Fitting a minibinder to a molybdopterin-dependent oxidoreductase

This site posed a problem of mixed chemistry. Methionine, valine and alanine side chains formed a greasy patch on the target, bordered by arginines and acidic residues. A binder had to cover the patch while giving the nearby charges suitable partners.

The target, a molybdopterin-dependent oxidoreductase or one domain of it, had this sequence: MTPNNERVEQSVVVEGATPVTIPSSLAAAGEVSSVQVRSRRIGFECASGDWIEDDWTGVPLADLVDAASMPETTTHVRVESADGYCACIPMVDLMGSLVALDAVERPASDFPRFVSSSVGGPRALKHVVAVEPLALDAGENREDYEELWFEED

The starting design was a helical minibinder of 64 residues: MTPQDEKEFIIFFKFLFVRKYGRKPTEELAVYETNRIYDILVKEFPNDTVAQLFHNFEYYVENN

All structures and outcomes came from a prediction model's assessment of the interface, with nothing measured in a laboratory. Each trial edited the binder and was compared with the parent sequence, the best design up to that point.

Trial 1 changed lysine 7 to asparagine and phenylalanine 54 to leucine. Computed against the parent sequence, the pair was strongly negative for binding. On the first helix, Lys7 had formed a salt bridge with the target's Asp63, which neutral Asn7 reduced to a hydrogen bond. On the third, Phe54 had covered the target's Val92 and Met95, whereas Leu54 reached only Met95. Either loss could have mattered.

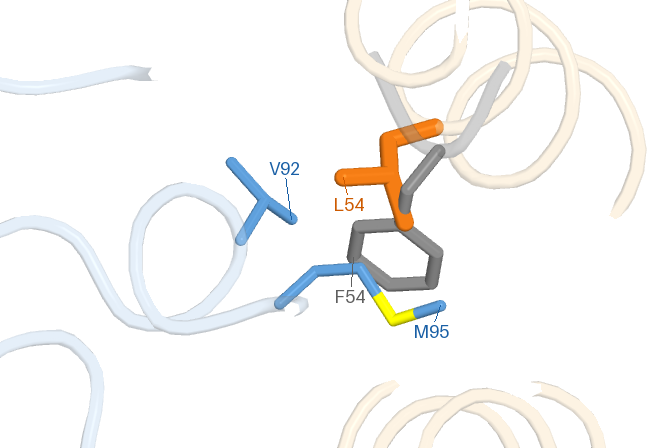
Phenylalanine 54 to leucine, with the old side chain in gray, the new one in orange and the target's Val92 and Met95 in blue. The close-ups each come from a single predicted structure, whose polar contacts are dashed; some don't hold up in repeat predictions, and the text doesn't count them.

Trial 2 combined phenylalanine 54 to leucine with glutamate 58 to isoleucine, which seemed to hurt predicted binding badly. Ile58 kept its predecessor's contact with the target's Val92, but Leu54 again fell short of it, and the binder's Val50 left the target's Met95. The repeated edit cast suspicion on leucine without isolating it.

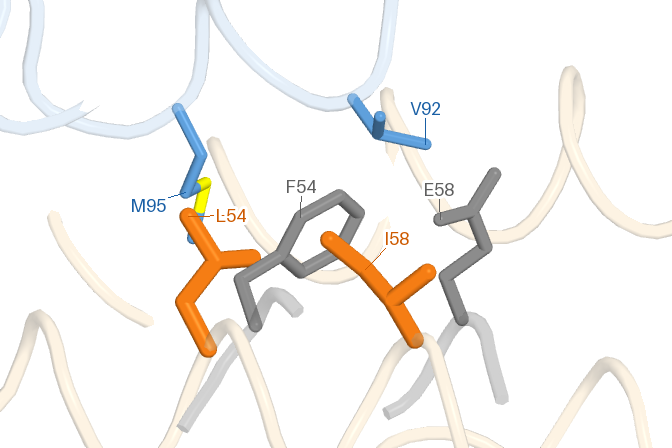
Phenylalanine 54 to leucine and glutamate 58 to isoleucine, beside the target's Val92 and Met95.

In trial 3, valine 18 to asparagine and lysine 24 to tyrosine weakened the modelled interface. Asn18, on the first helix, traded packing against the target's Glu72 for a hydrogen bond to its backbone. Tyr24, in the following loop, still lay against Glu72 but lacked lysine's salt bridge, which the new bond may not have repaid.

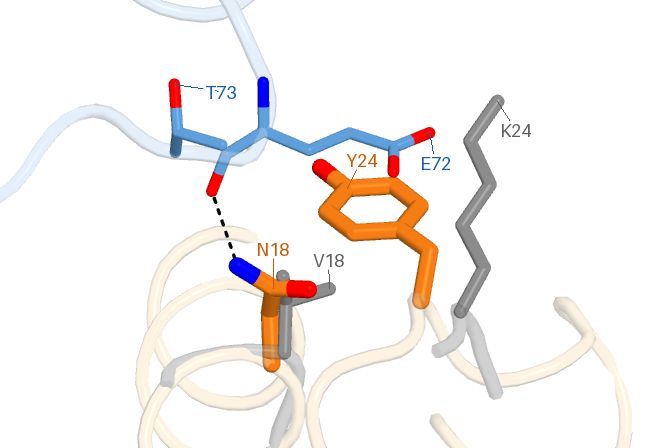
Valine 18 to asparagine and lysine 24 to tyrosine, near the target's Glu72 and Thr73.

Trial 4 grafted glutamate 8 to tryptophan and isoleucine 11 to alanine onto the parent sequence, greatly loosening its predicted grip. The variant could not be placed reliably. Glu8 had paired with the target's Arg40, hydrogen bonded to the Gly96 backbone and touched Ala62 and Met95, while Ile11 had rested on the target's Ala62 and Asp66. Tryptophan offered no charge, and alanine little reach.

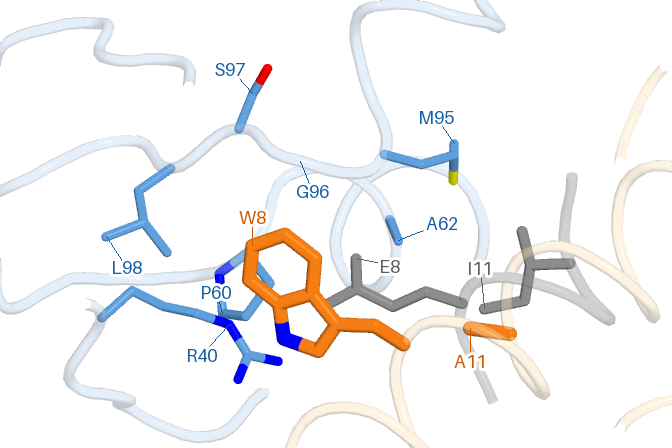
Glutamate 8 to tryptophan and isoleucine 11 to alanine, with the target's Arg40, Ala62, Met95 and Gly96.

Trial 5 changed arginine 23 to lysine and valine 42 to alanine, and the computed outcome was roughly flat for binding. Neither position, one in a loop and one on the second helix, held a lasting contact with the target before or after. The parent sequence was retained.

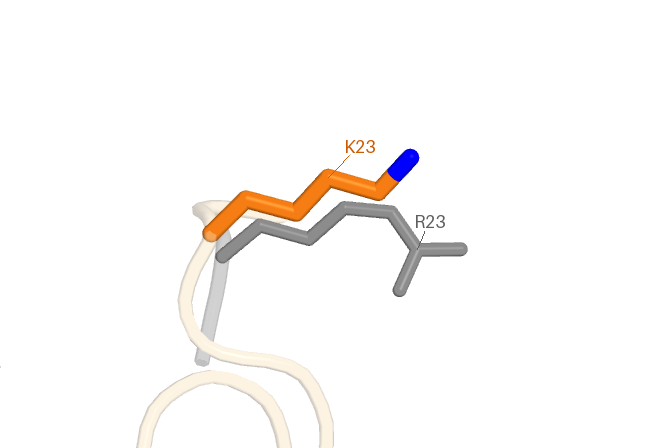
Arginine 23 to lysine, with no target residue near enough to draw.

In trial 6, glutamine 4 to asparagine and isoleucine 11 to valine appeared to hurt predicted binding. Each edit removed one carbon from a side chain on the first helix. Asn4 still touched the target's Arg38 but lost glutamine's hydrogen bonds to Arg38 and Asp63. Val11 kept the target's Asp66 and lost Ala62. Length evidently mattered at one position or both.

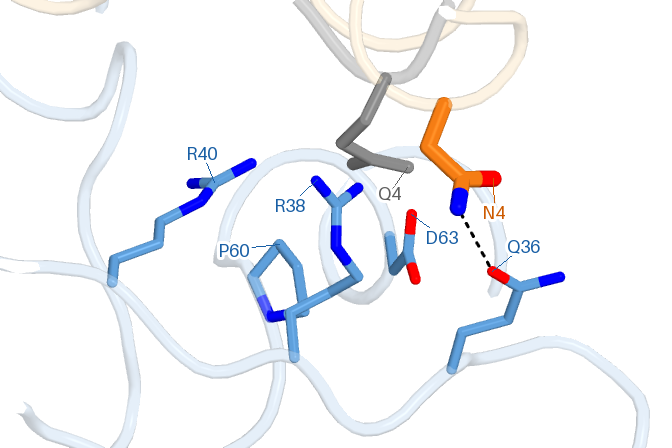
Glutamine 4 to asparagine, near the target's Arg38, Arg40 and Asp63.

Trial 7 paired glutamate 8 to isoleucine with glutamate 58 to lysine, and the model indicated a much weaker interface. No dependable pose emerged. Isoleucine could not reproduce Glu8's polar bonds to the target's Arg40 and Gly96, although the charge reversal beside the target's Val92 might also have contributed.

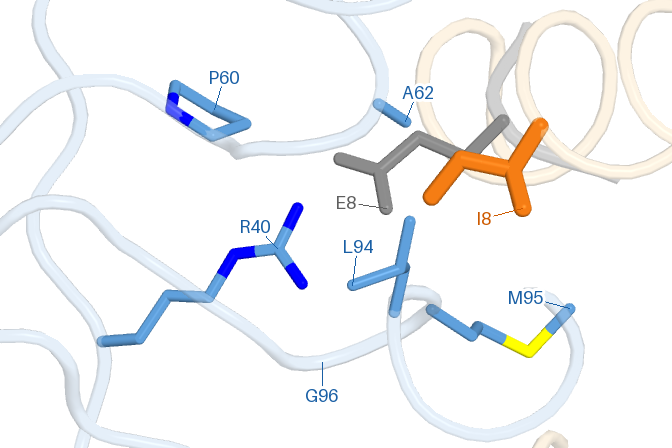
Glutamate 8 to isoleucine, among the target's Arg40, Ala62, Met95 and Gly96.

Trial 8 introduced aspartate 5 to proline and phenylalanine 15 to lysine, sharply loosening the predicted grip. Phe15 had spread across the target's Val65, Glu72, Thr74 and Met91. Lys15 gave up that packing for hydrogen bonds to the backbone of the target's Met70 and Pro71. Pro5 lost aspartate's contact with the target's Met95, and neighboring Gln4 came away too, perhaps because proline disturbed the helix.

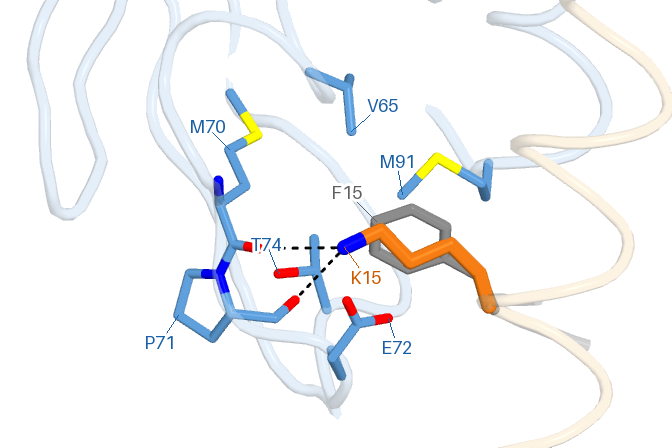
Phenylalanine 15 to lysine, with the target's Val65, Met70, Pro71, Glu72, Thr74 and Met91.

Trial 9 changed glutamate 8 to isoleucine and phenylalanine 12 to serine, with a computed outcome strongly negative for binding. The binder's placement became uncertain. Phe12 had sat among the target's Ala62, Met91, Leu94 and Met95, a greasy patch that small, polar serine was poorly suited to cover. Glu8's salt bridge was removed as well.

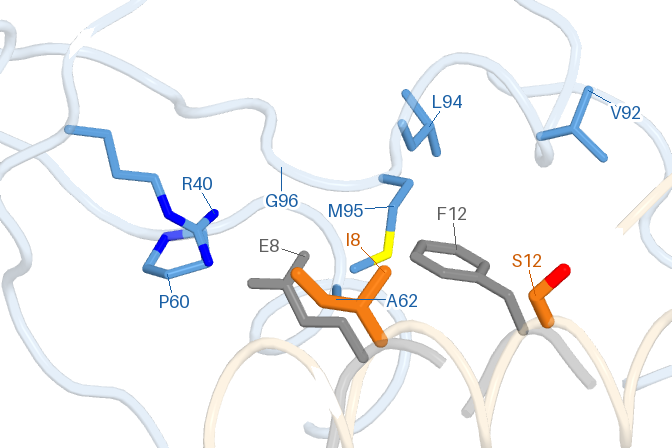
Glutamate 8 to isoleucine and phenylalanine 12 to serine, laid onto the parent's pose near the target's Arg40, Ala62, Leu94 and Met95.

In trial 10, glutamate 8 to tyrosine and valine 18 to tyrosine seemed to help predicted binding. Tyr8 gave up the bonds to the target's Arg40 and Gly96, but lay against Pro60, Ala62 and Asp63. It also hydrogen bonded to Asp63, replacing an encounter between like charges. Tyr18 extended valine's contact with the target's Glu72 to Thr73. Either ring could have supplied the gain, and both entered the parent sequence.

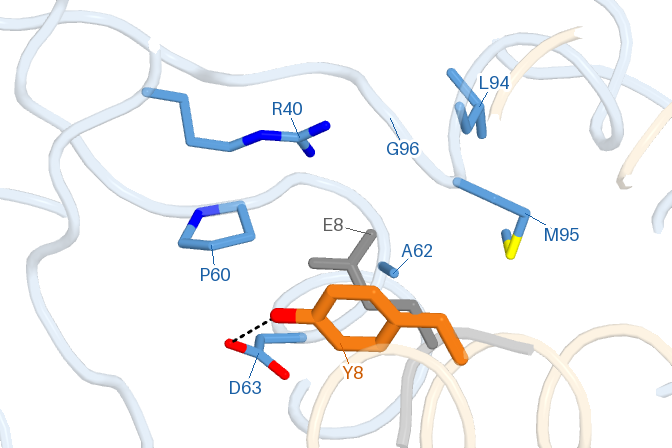
Glutamate 8 to tyrosine, with the target's Arg40, Pro60, Ala62 and Asp63.

In trial 11, tyrosine 8 to glutamate and phenylalanine 12 to leucine strengthened the modelled interface. Glu8 recovered its bonds to the target's Arg40 and Gly96, while Leu12 touched the target's Met91, Val92 and Met95, just as Phe12 had in the parent sequence. The binder's Asp5 also paired with Arg40, and its Gln4 and Ile11 regained the target's Asp63 and Ala62, respectively. The smaller leucine may have let the helix settle better. Both edits were carried forward, along with Tyr18.

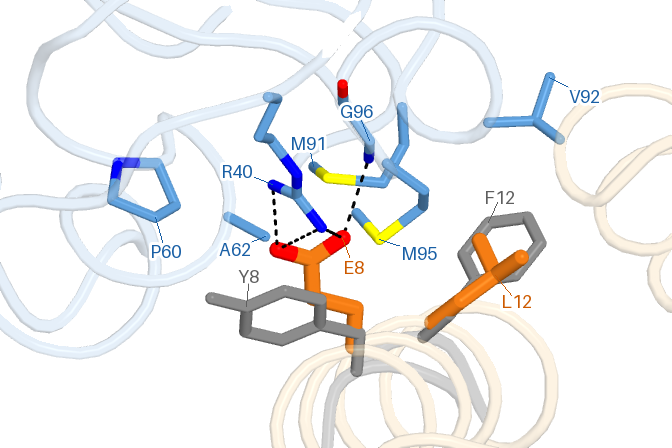
Tyrosine 8 to glutamate and phenylalanine 12 to leucine, with the target's Arg40, Met91, Val92, Met95 and Gly96.

Trial 12 added lysine 7 to tyrosine and alanine 51 to lysine, and the predicted grip became far looser. The model found no convincing arrangement. Tyrosine could not maintain Lys7's salt bridge to the target's Asp63. Ala51, on the third helix, had only grazed the target's Ser117 and Ser118, where a long lysine might have been crowded.

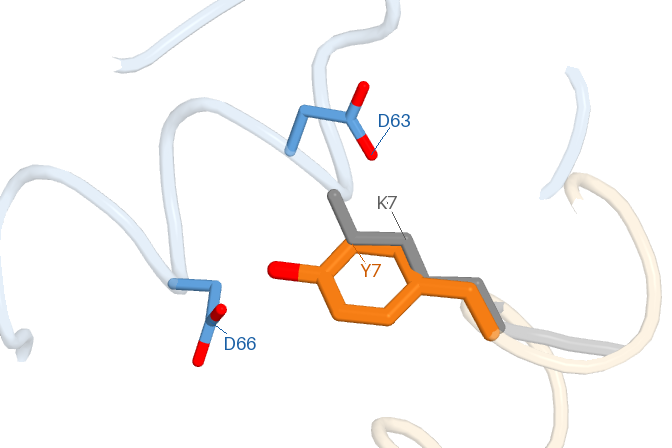
Lysine 7 to tyrosine, laid onto the parent's pose beside the target's Asp63 and Asp66.

Trial 13 changed lysine 7 to glutamate and glutamate 8 to glutamine, which was computed to be very unfavorable for binding. The pose was again unresolved. The edits removed the charges that had paired with the target's Asp63 and Arg40, and Glu7 would probably have repelled Asp63.

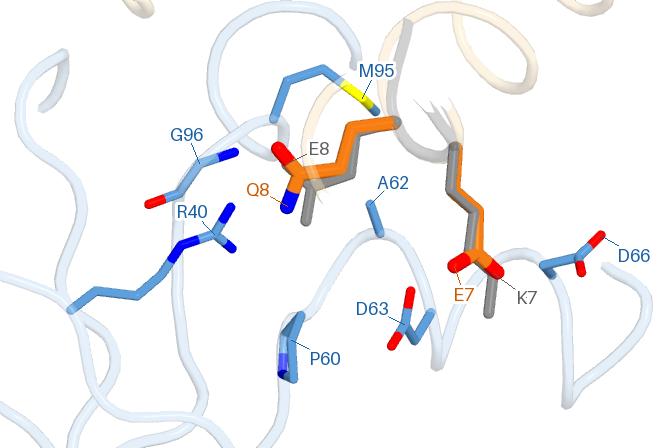
Lysine 7 to glutamate and glutamate 8 to glutamine, laid onto the parent's pose near the target's Arg40, Asp63 and Asp66.

In trial 14, isoleucine 11 to asparagine and phenylalanine 15 to tryptophan appeared to hurt predicted binding severely. Asn11 exchanged packing on the target's Ala62 and Asp66 for a hydrogen bond to Asp66. Trp15 kept phenylalanine's contacts and added the target's Pro71, but the binder's Leu12 lost the target's Met91. The larger ring may have displaced its neighbor, or the missing nonpolar bulk at 11 may have been responsible.

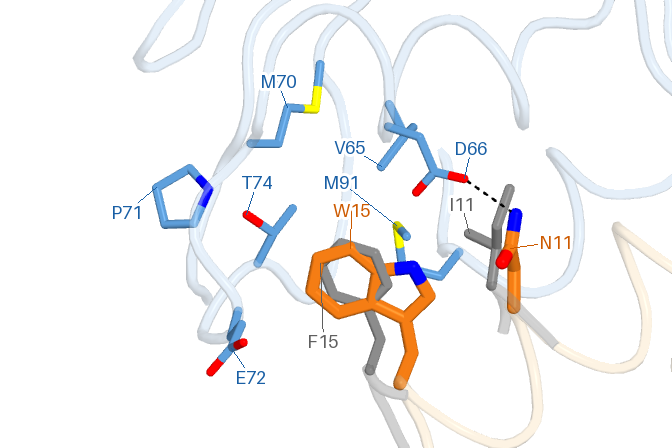
Isoleucine 11 to asparagine and phenylalanine 15 to tryptophan, with the target's Val65, Asp66, Pro71 and Met91.

Trial 15 combined glutamate 8 to asparagine with alanine 51 to lysine, and the model showed a greatly weakened interface, with no trustworthy pose. Shorter and uncharged, asparagine was a poor substitute opposite the target's Arg40. Lys51, present for a second time, remained a possible culprit.

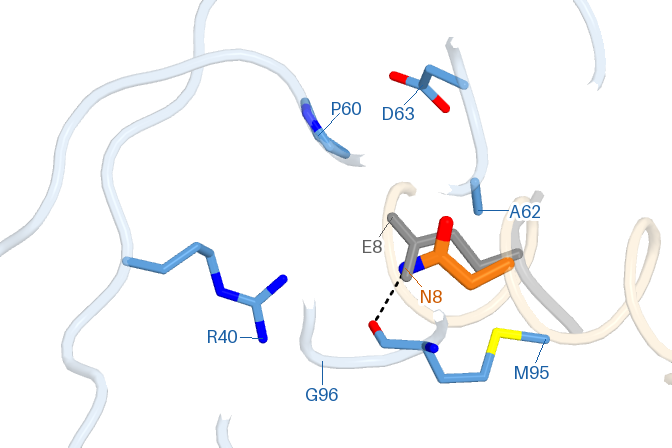
Glutamate 8 to asparagine, near the target's Arg40, Asp63 and Gly96.

Trial 16 grafted on glutamine 4 to glutamate and leucine 12 to isoleucine, markedly loosening the predicted grip. Glu4 gained a salt bridge to the target's Arg38 but lost the hydrogen bond to Asp63, and the binder's Asp5 parted from the target's Arg40. Ile12 kept the target's Met91 but lost Val92 and Met95. Branching closer to the backbone than leucine, it may have had the wrong shape.

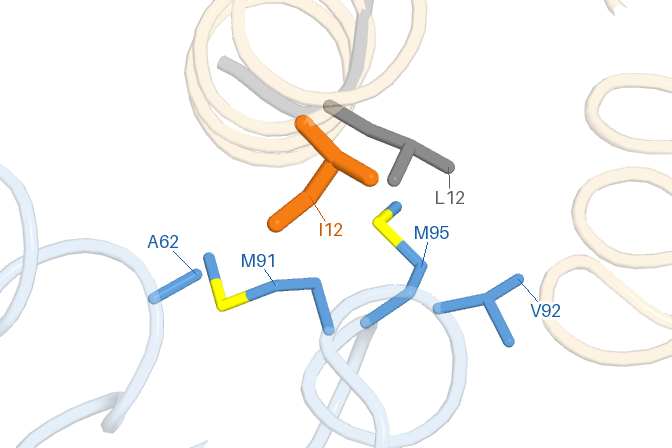
Leucine 12 to isoleucine, among the target's Ala62, Met91, Val92 and Met95.

Trial 17 changed isoleucine 11 to valine and phenylalanine 54 to glutamate, and computed binding fell steeply. Val11 again lost the target's Ala62. Phe54 had rested on the target's Met95, while Glu54 also reached Val92 and Asp93 and hydrogen bonded to the Leu94 and Met95 backbone. Those additions probably came at the cost of placing a carboxylate on a greasy surface near another acid. The binder's Glu8 also lost its bond to the target's Gly96.

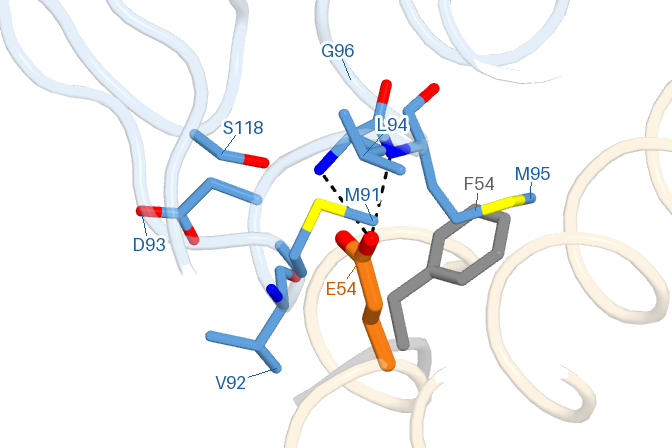
Phenylalanine 54 to glutamate, with the target's Val92, Asp93, Leu94 and Met95.

In trial 18, leucine 12 to tyrosine and histidine 55 to glutamate seemed very harmful to predicted binding. Tyr12 kept the target's Met95 but left Met91 and Val92, touching Ala62 and Leu94 and hydrogen bonding to their backbone. His55, on the third helix, had lain against the target's Val92 and hydrogen bonded to Asp93. Glu55 merely brushed the target's Ser118, perhaps repelled by Asp93.

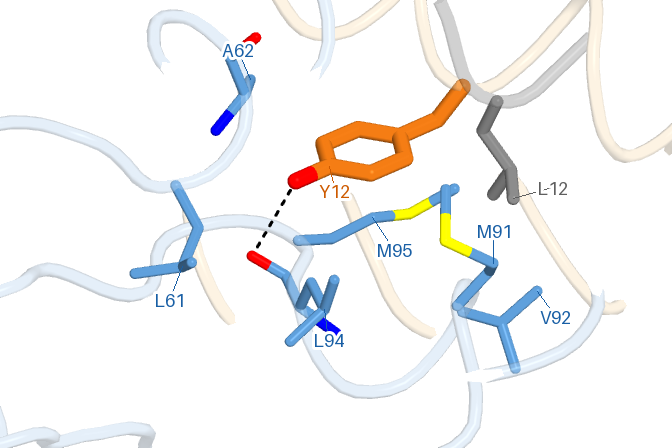
Leucine 12 to tyrosine, with the target's Ala62, Met91, Val92, Leu94 and Met95.

In trial 19, glutamate 8 to glutamine and arginine 19 to lysine left the modelled interface far weaker, without a settled pose. Arg19 had only skimmed the target's Thr74, Thr75 and Met91, and lysine preserved its charge. The lost salt bridge between Glu8 and the target's Arg40 was therefore the likelier cause, since glutamine offered neither that charge nor tyrosine's broad ring.

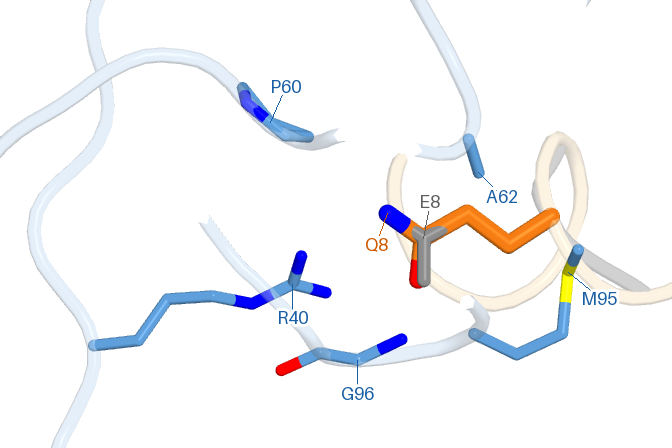
Glutamate 8 to glutamine, laid onto the parent's pose near the target's Arg40, Ala62 and Gly96.

The best design came from trial 11. It had a confidently modelled interface and was predicted to bind far better than the start, differing only by phenylalanine 12 to leucine and valine 18 to tyrosine.

Its sequence was: MTPQDEKEFIILFKFLFYRKYGRKPTEELAVYETNRIYDILVKEFPNDTVAQLFHNFEYYVENN

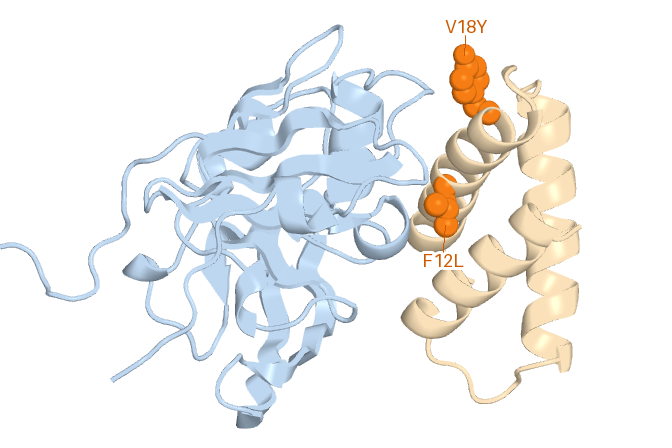
The final complex, with the target in pale blue, the binder in pale orange and side chains that differ from the start as orange spheres.

The predictions favored a first helix with nonpolar packing in the middle and matched polar groups at its start. The binder's Ile11, Leu12 and Phe15 covered the target's Ala62, Val65, Met91, Val92 and Met95. Its Gln4 bridged the target's Arg38 and Asp63, its Lys7 paired with Asp63, and its Asp5 and Glu8 faced Arg40. Tyrosine was the only alternative at position 8 seen with a reliable pose. Farther along, the favored design set Tyr18 and Lys24 against the target's Glu72, Phe54 on Met95, Glu58 on Val92, and His55 beside Val92 and Asp93.

Because edits came in pairs, individual preferences remained inferences. The predictions argued against removing the charge at binder positions 7 and 24, shortening 4 or 11, replacing Leu12 with isoleucine or tyrosine, and putting lysine at 51. Above all, they disfavored trading well-fitted nonpolar side chains at 11, 12, 15 and 54 for polar ones, even when new hydrogen bonds formed.